A tryptophan just ahead of the two active-site cysteines was the landmark of this site, on a thioredoxin from Eubacteriales. The binder was an antibody Fv.

The target: MIEEIKNSEEFENEIKSNAIVFADFYATWCMPCKMMSGIIDEIAKEHQEVKFIKIDVDQNTELAIKYNVMSIPTMIIFKNGNTSKTFIGVTDKSEIIAEF

The starting antibody: VH: QVQLVQSGAEVRKPGASVTVSCKTSGYTFLFGFDVWVRQAPGQGLEWMGVIFPGSGTSYFAQKFKGRVTLTRDTSTSTVFMELSSLRSDDTAIYYCARQVLLLPGAEEGGERFFWGQGTLVTVSS VL: DIVMTQSPLSLPVTPGEAASISCRSSQSLEDEYGDDSLDWYLQKPGQSPQLLIYLNSKPYTGVPHRFSGSGSGTEFTLKISRVEAEDVGVYYCMQSSTTLTFGQGTKVEIK

In silico complex, binder last:
Amino acid sequence: MIEEIKNSEEFENEIKSNAIVFADFYATWCMPCKMMSGIIDEIAKEHQEVKFIKIDVDQNTELAIKYNVMSIPTMIIFKNGNTSKTFIGVTDKSEIIAEF
Amino acid sequence: QVQLVQSGAEVRKPGASVTVSCKTSGYTFLFGFDVWVRQAPGQGLEWMGVIFPGSGTSYFAQKFKGRVTLTRDTSTSTVFMELSSLRSDDTAIYYCARQVLLLPGAEEGGERFFWGQGTLVTVSS
Amino acid sequence: DIVMTQSPLSLPVTPGEAASISCRSSQSLEDEYGDDSLDWYLQKPGQSPQLLIYLNSKPYTGVPHRFSGSGSGTEFTLKISRVEAEDVGVYYCMQSSTTLTFGQGTKVEIK
Repeated sequence: MIEEIKNSEEFENEIKSNAIVFADFYATWCMPCKMMSGIIDEIAKEHQEVKFIKIDVDQNTELAIKYNVMSIPTMIIFKNGNTSKTFIGVTDKSEIIAEF
Repeated sequence: QVQLVQSGAEVRKPGASVTVSCKTSGYTFLFGFDVWVRQAPGQGLEWMGVIFPGSGTSYFAQKFKGRVTLTRDTSTSTVFMELSSLRSDDTAIYYCARQVLLLPGAEEGGERFFWGQGTLVTVSS
Repeated sequence: DIVMTQSPLSLPVTPGEAASISCRSSQSLEDEYGDDSLDWYLQKPGQSPQLLIYLNSKPYTGVPHRFSGSGSGTEFTLKISRVEAEDVGVYYCMQSSTTLTFGQGTKVEIK
């Protein structure tokens, strides 16, 4: 359901190819990221019109820099290739859904 | 350089409340998250809860639900831990710790916790 | 809550000896990313805790190579290949799945 992004080319392809993209920037050592992952899984089951991707910031430092990801988890909604909304930290499901 | 500076030692009677502050500098306050841990004399470390300064959202260990409150003041870059209905076994050193994502570069992946100096809270009659 | 159980609780060592500390969790610590959410901390006397090993086996920046972590699932070990005087203190394992839980601590001291 949630696709792991391996590099910048894959990331850019997903943003270009989908009307709405929800990107989860995380790290494997981050406990709050694990809290958020459960919420994201629920949302993804209910909103198949949105492409959900996840990005390990330790493996994708160039992407983290490009999108100014300074804290984790950071989630970014892209609409038609453009940044629409950024969430920093564990965020309620209803707040996220409101921005689709 | 990230620094966490905690408020000074406190003495309280059973049944009272105490608030410990933790001021952050050297990193953007809204980024990262803060955990609170305590250590009773001669005992191990015990997690109390976590707060996300960006959203103000907090989560607590089950043992402390209903007695601990975590809040923040973004204008002073400070997190506050309040523990209510104090008991003598709440005597402990209370630590705040902040996890941050350091800017990408030479650092390997992993946890990046910075710890406050600790605040002794003594609960005695 | 996940219970973390350390052994031994007290570990007197002679400098230059190896030391081994065990940590057991009440349930698997393997996370959704395939890593074990298990960290090791050292609290030297009078100091705040400091991170040694994260995700079971990854050394934190600047940690000497004599420290290593191993194990999986519910059983984990911290090894110190040659204990030095500066290694005295209390060692804690900590799980970091969706909550945080510390083991009881292992006091390492020079005998």

Every structure here was computed, and every verdict on binding was a prediction from a modelled interface rather than a measurement. Numbering ran sequentially along each chain, not by an antibody scheme. Antibody residues are marked heavy or light, and the rest are the target's.

At the start, that tryptophan, W29, lay against heavy Q99, heavy E111 and light L55. Heavy-chain aromatics covered P32, M35, M70 and V90, while the light chain's first loop met K34. Each design was compared with the parent, the best design so far.

Following heavy G32E and heavy S55W, the complex was predicted to be less stable. The glycine's backbone had hydrogen-bonded to S71, and the serine had grazed V90. Larger side chains may have crowded either spot, but no reliable pose emerged to show it.

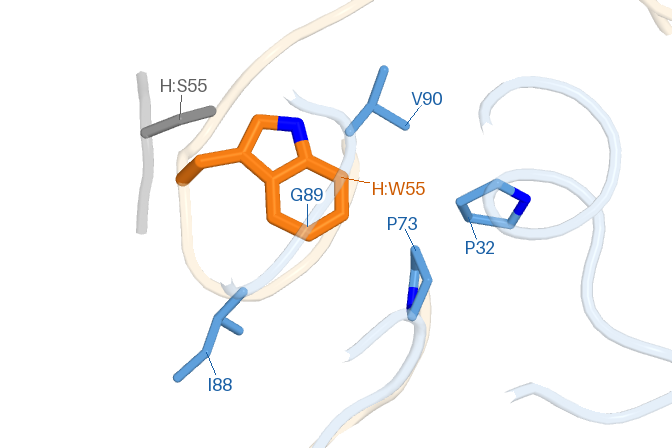
Heavy S55W near P32, I88 and V90, with the old side chain gray, the new one orange and the target's residues blue. Throughout, dashed lines are the polar contacts of just the one model drawn; the text counts only contacts that most of the models share.

Grafting light D31E and light T99H onto the parent loosened its predicted grip. The aspartate had formed a salt bridge with K34, and the threonine had brushed M31. Glutamate kept the charge on a longer arm, but without a trustworthy pose neither swap could be blamed.

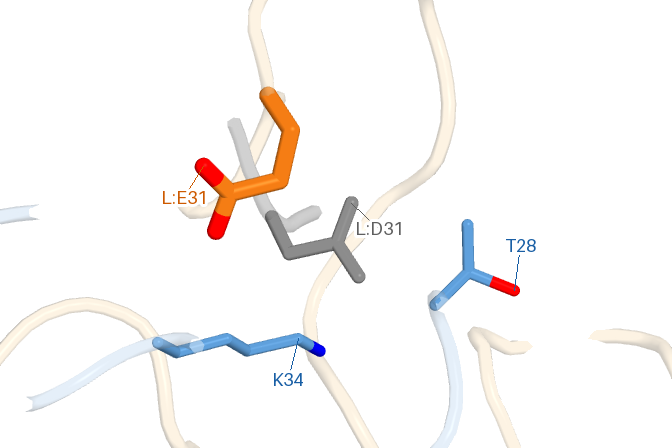
Light D31E with T28 and K34.

With heavy F52L and light E32T, predicted binding went down. The phenylalanine had rested on P32 and V90. The glutamate had hydrogen-bonded to the target's S37, though close to the like charge of D41. Any relief from removing that charge was apparently outweighed, and the pose was too uncertain to say how.

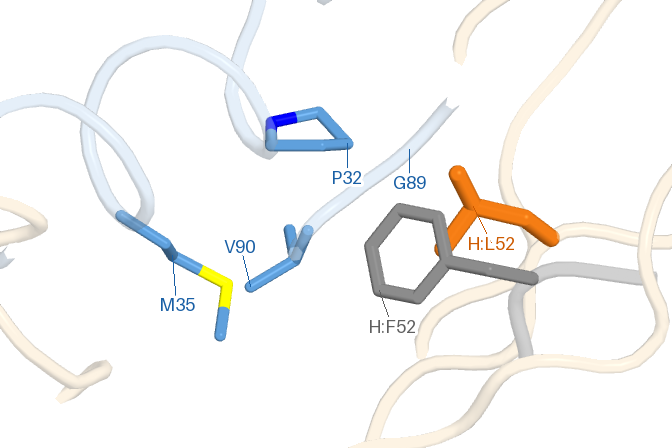
Heavy F52L among P32, M35 and V90.

After heavy Y59T, light L55M and light T99L, the modelled complex was far less stable. The old residues had covered M35, lain against T28 and W29, and skimmed M31, respectively. Losing a ring over methionine was a plausible cost, but this design also lacked a dependable pose.

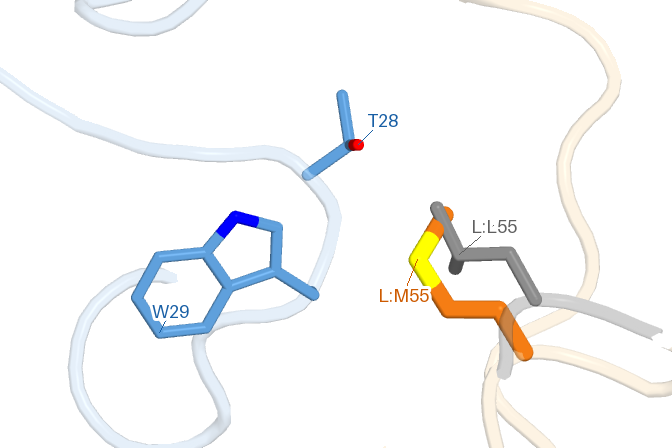
Light L55M beside T28 and W29.

Adding light L55V and light S97T left the predicted grip about the same, so the parent stayed. The shorter valine held W29 but lost T28, and heavy L101 picked up W29 too. The threonine, like the serine, only grazed M31 and K34.

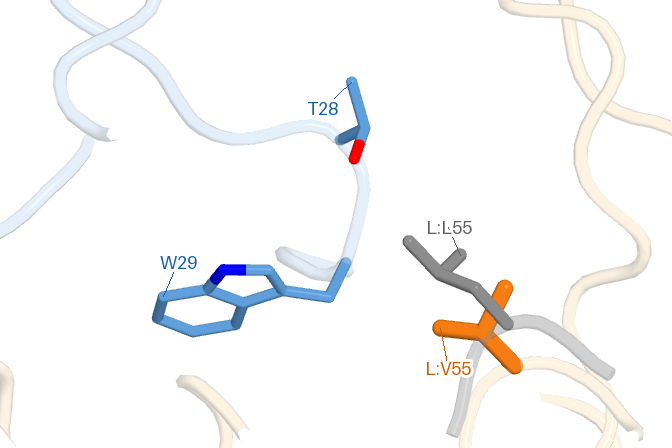
Light L55V against T28 and W29.

For heavy T57I and heavy P104A, predicted binding went up, and this design became the parent. The threonine had merely brushed V90, whereas isoleucine packed against D92. Neither proline nor alanine held a steady contact, yet neighbouring heavy L103 now settled on V57 and I72 and made a backbone hydrogen bond with M70. Removing proline may have freed the loop, although the two swaps were never separated.

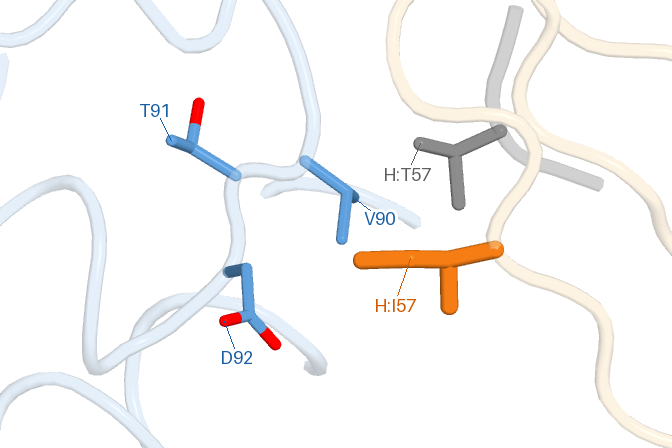
Heavy T57I near V90, T91 and D92.

Following heavy E111D and light D31T, the complex was predicted to be about as stable, and neither was kept. The shorter acid scarcely reached W29, where glutamate had packed. Threonine traded the salt bridge with K34 for simple packing, suggesting that this charge pair was dispensable.

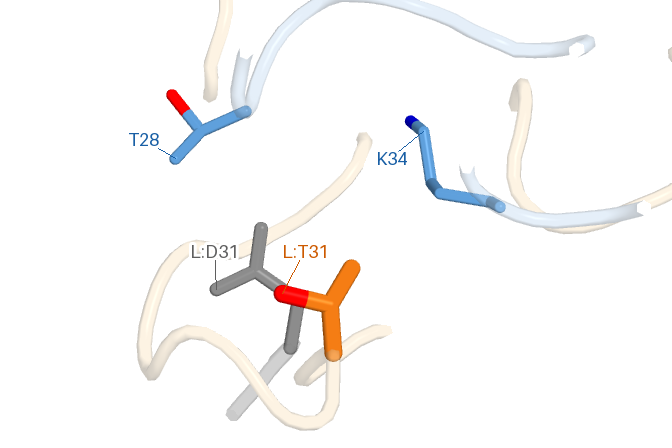
Light D31T next to T28 and K34.

Grafting on heavy F52L and light E32S weakened the modelled grip. Leucine kept P32 but lost the ring's contacts with M35 and V90. Serine hydrogen-bonded to the target's S37, where the glutamate now had no steady partner. The pose shifted, pairing heavy R112 with D58 but separating heavy F31 from I88 and heavy S55 from the V90 backbone. Both designs with this leucine had fared worse, hinting that the patch needed a broad ring, though both also changed light E32.

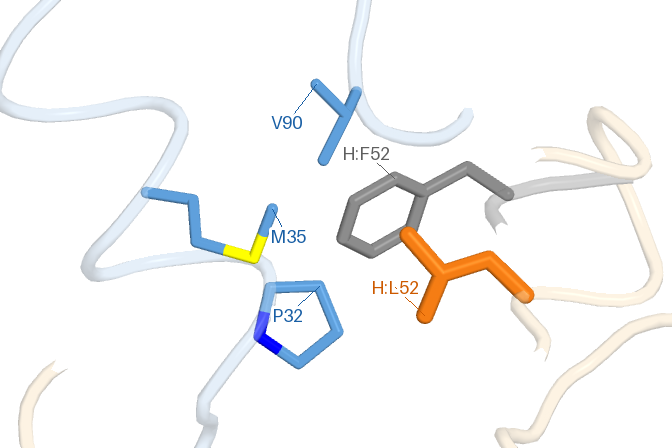
Heavy F52L with P32, M35 and V90.

With heavy S55G, heavy L101Y and heavy L102F, predicted binding fell sharply. Glycine removed the side chain of a serine that had hydrogen-bonded to the V90 backbone. Heavy L101 had nestled among W29, P32 and I72, its backbone bonded to S71 and I72, while heavy L102 lay on M70. Rings may have been too bulky there, but no convincing pose emerged.

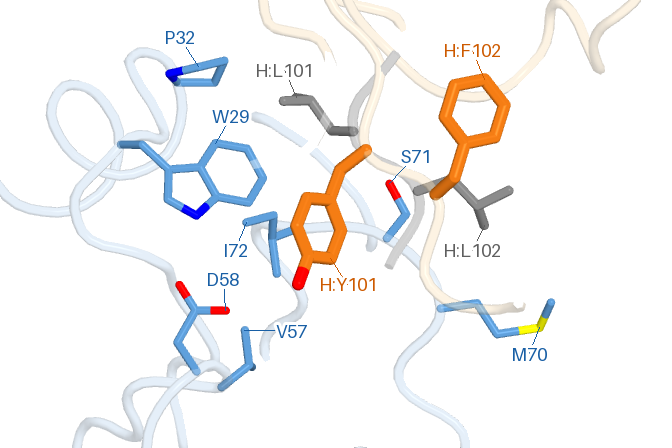
Heavy L101Y and heavy L102F laid onto the parent's pose, near W29, P32, M70 and I72.

After heavy L102V and heavy G110R, the modelled complex was more stable, and both swaps were carried forward. Valine only grazed M70, where leucine had packed. Arginine, replacing a glycine that hardly met W29, lay against the tryptophan and formed a salt bridge with D58. Its flat, charged tip suited an aromatic ring beside an acid, making it the likelier contributor.

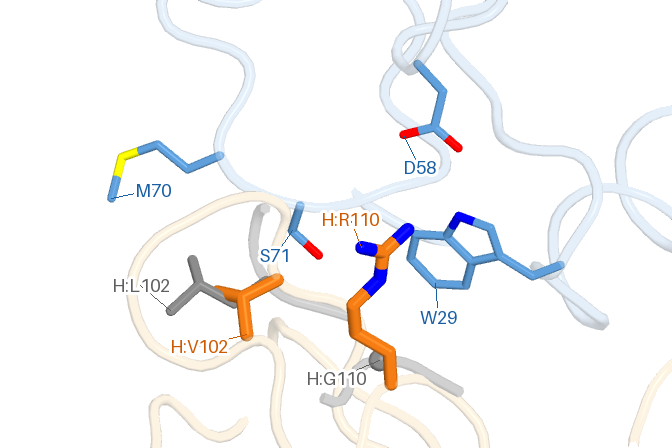
Heavy G110R and heavy L102V around W29, D58 and M70.

Putting heavy L103F and light T99S on this parent loosened its predicted hold. The leucine had fitted among W29, V57 and residues V69 to I72. Phenylalanine kept V57 and the backbone bond with M70 but otherwise lay against T61 and A64, as though too large for the hollow. Heavy L101 also lost its bond to S71, and the new serine gave up a faint touch on M35.

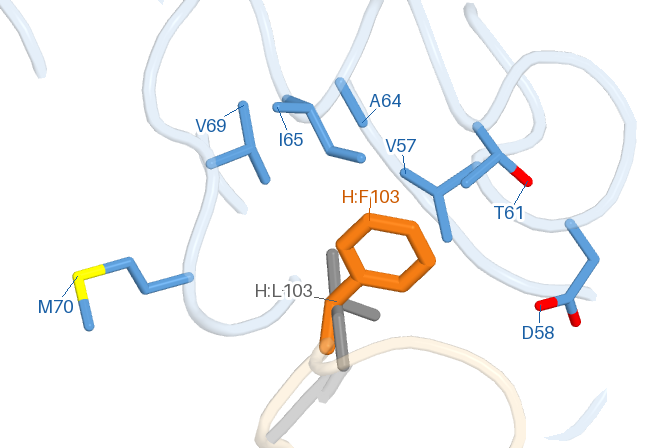
Heavy L103F among V57, T61, A64 and M70.

For light Y33K, light D35I and light L100I, predicted binding rose, giving a new parent. The tyrosine had packed on Y26, T28 and K34; lysine instead formed salt bridges with E4 and D56 and hydrogen-bonded to Y26. The isoleucines turned glancing contacts into packing, light I35 on T28 and light I100 on M31. Light D31 lost K34, and light E32 left the target's S37 and paired with K54. Better charge matching and closer packing could both have helped.

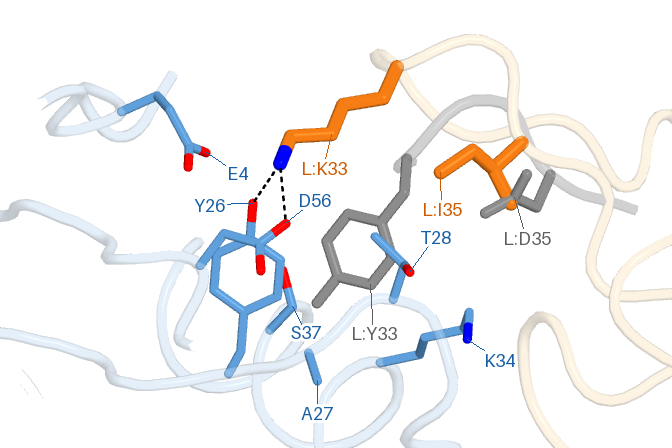
Light Y33K and light D35I near E4, Y26, T28 and D56.

Following heavy I57R and light S97Q, the complex was predicted to be much less stable. Isoleucine had by now spanned V90, T91 and D92. Arginine gained a salt bridge with D92 but abandoned the other two, while glutamine only skimmed M31 and K34. Heavy F31 lost M70, and heavy L101 its bond to S71. The new charge pair seemed a poor exchange for that fit.

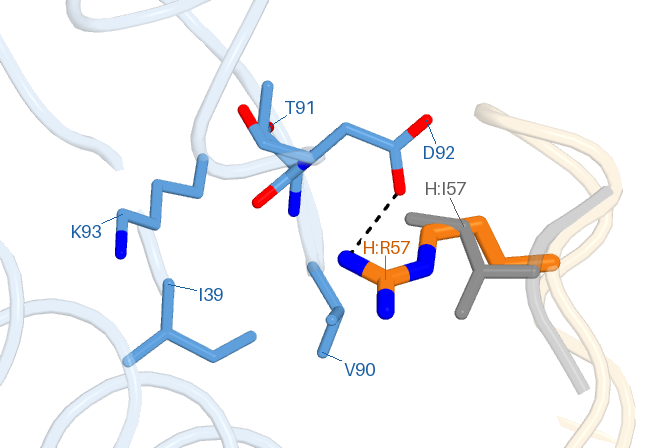
Heavy I57R beside V90, T91 and D92.

Grafting heavy F33V and light E32Y onto the parent reduced its predicted grip. Valine still met M31 and P32, with less surface to offer. Tyrosine replaced the salt bridge to K54 with packing and a hydrogen bond to E4. Despite new bonds from heavy Q99 and heavy R110, the heavy F31 contact with M70 and the heavy L101 bond to S71 went again, and light L55 left W29.

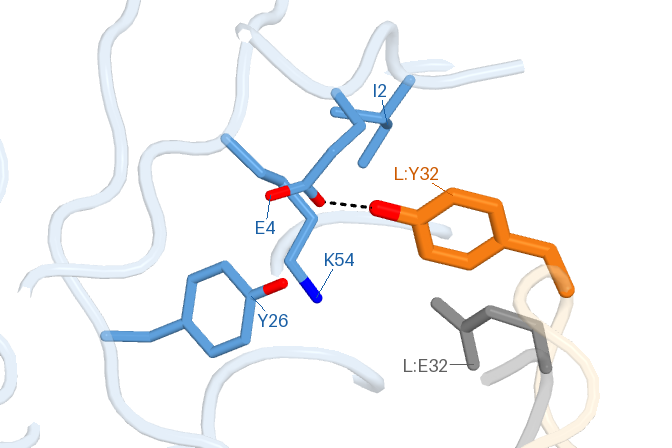
Light E32Y with E4, Y26 and K54.

With heavy E111L and light S37V, predicted binding dropped steeply. Neither the glutamate nor the leucine touched the target steadily. Valine could not make the serine's hydrogen bond to K34 and packed on W29 instead. Heavy L103 and heavy R110 both came off that tryptophan, and heavy L103 also lost I72, so the valine may have disturbed a well-arranged region.

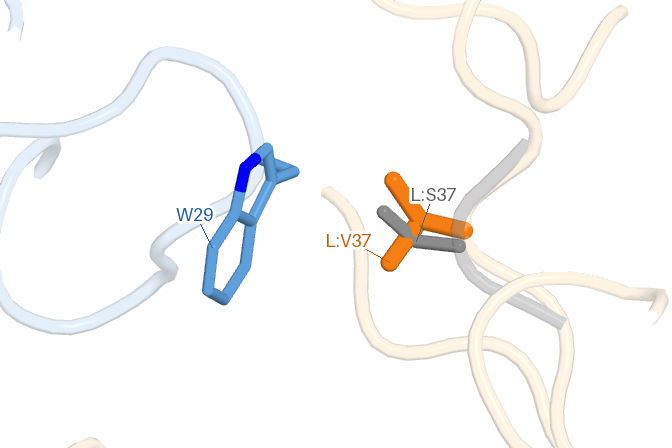
Light S37V beside W29, with the parent laid onto the new pose.

After heavy F31Y and heavy E107Y, the modelled complex was about equally stable, and the parent stood. Tyrosine covered M70, S71 and I88 just as phenylalanine had, its hydroxyl adding nothing evident. Heavy position 107 made no lasting contact with either side chain.

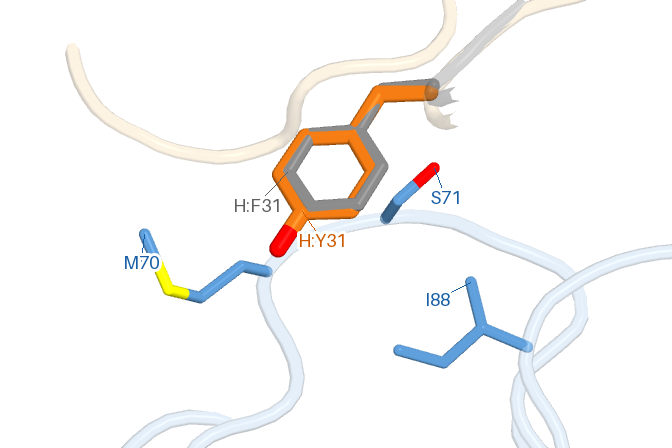
Heavy F31Y against M70, S71 and I88.

Adding heavy F31Y, heavy E107Y and light S97D together left the parent's predicted grip essentially unchanged. The tyrosines behaved as before, and aspartate only brushed M31 and K34, forming no salt bridge. An acid merely near a lysine apparently earned nothing.

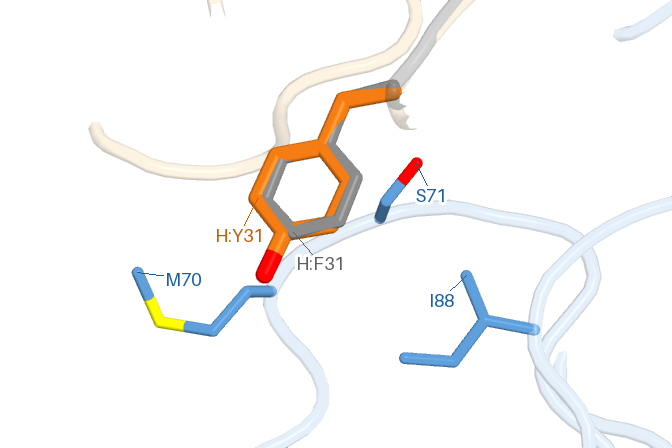
Heavy F31Y in this design, with M70, S71 and I88.

The best design therefore remained the one combining heavy T57I, heavy L102V, heavy P104A and heavy G110R with light Y33K, light D35I and light L100I. It was predicted to bind far better than the start, with moderate confidence in its interface.

Its sequence: VH: QVQLVQSGAEVRKPGASVTVSCKTSGYTFLFGFDVWVRQAPGQGLEWMGVIFPGSGISYFAQKFKGRVTLTRDTSTSTVFMELSSLRSDDTAIYYCARQVLVLAGAEEGRERFFWGQGTLVTVSS VL: DIVMTQSPLSLPVTPGEAASISCRSSQSLEDEKGIDSLDWYLQKPGQSPQLLIYLNSKPYTGVPHRFSGSGSGTEFTLKISRVEAEDVGVYYCMQSSTTITFGQGTKVEIK

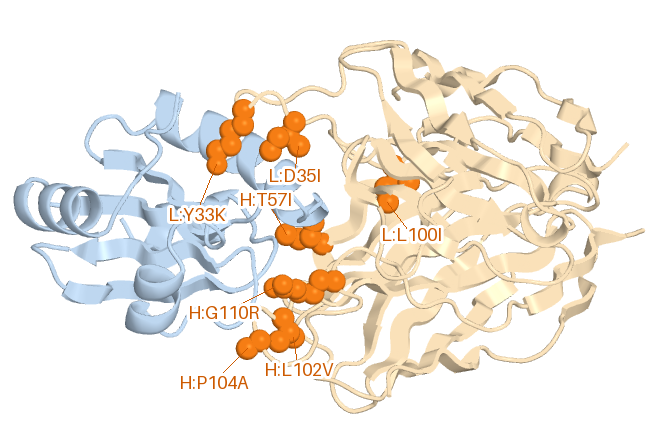
The whole final complex, with the target pale blue, the antibody pale orange and side chains that differ from the start as orange spheres.

What the predictions favored was a close hydrophobic fit with polar partners around it. Leucines at heavy 101 and heavy 103 lay along M70 to I72, secured by backbone hydrogen bonds, while heavy L103, heavy R110 and light L55 surrounded W29. Aromatics at heavy 31, 33, 52 and 59 covered M70, M31, P32 and M35, and isoleucines suited heavy 57, light 35 and light 100. The favored polar partners were a lysine at light 33 for E4 and D56, a glutamate at light 32 for K54, and serines at heavy 55 and light 37 for the V90 backbone and K34.

Since swaps always came in groups, the warnings were inferences too. The predictions argued against rings at heavy 101 to 103, shrinking the aromatics over P32 and M35, making light 37 hydrophobic, and trading the packing at heavy 57 for a salt bridge.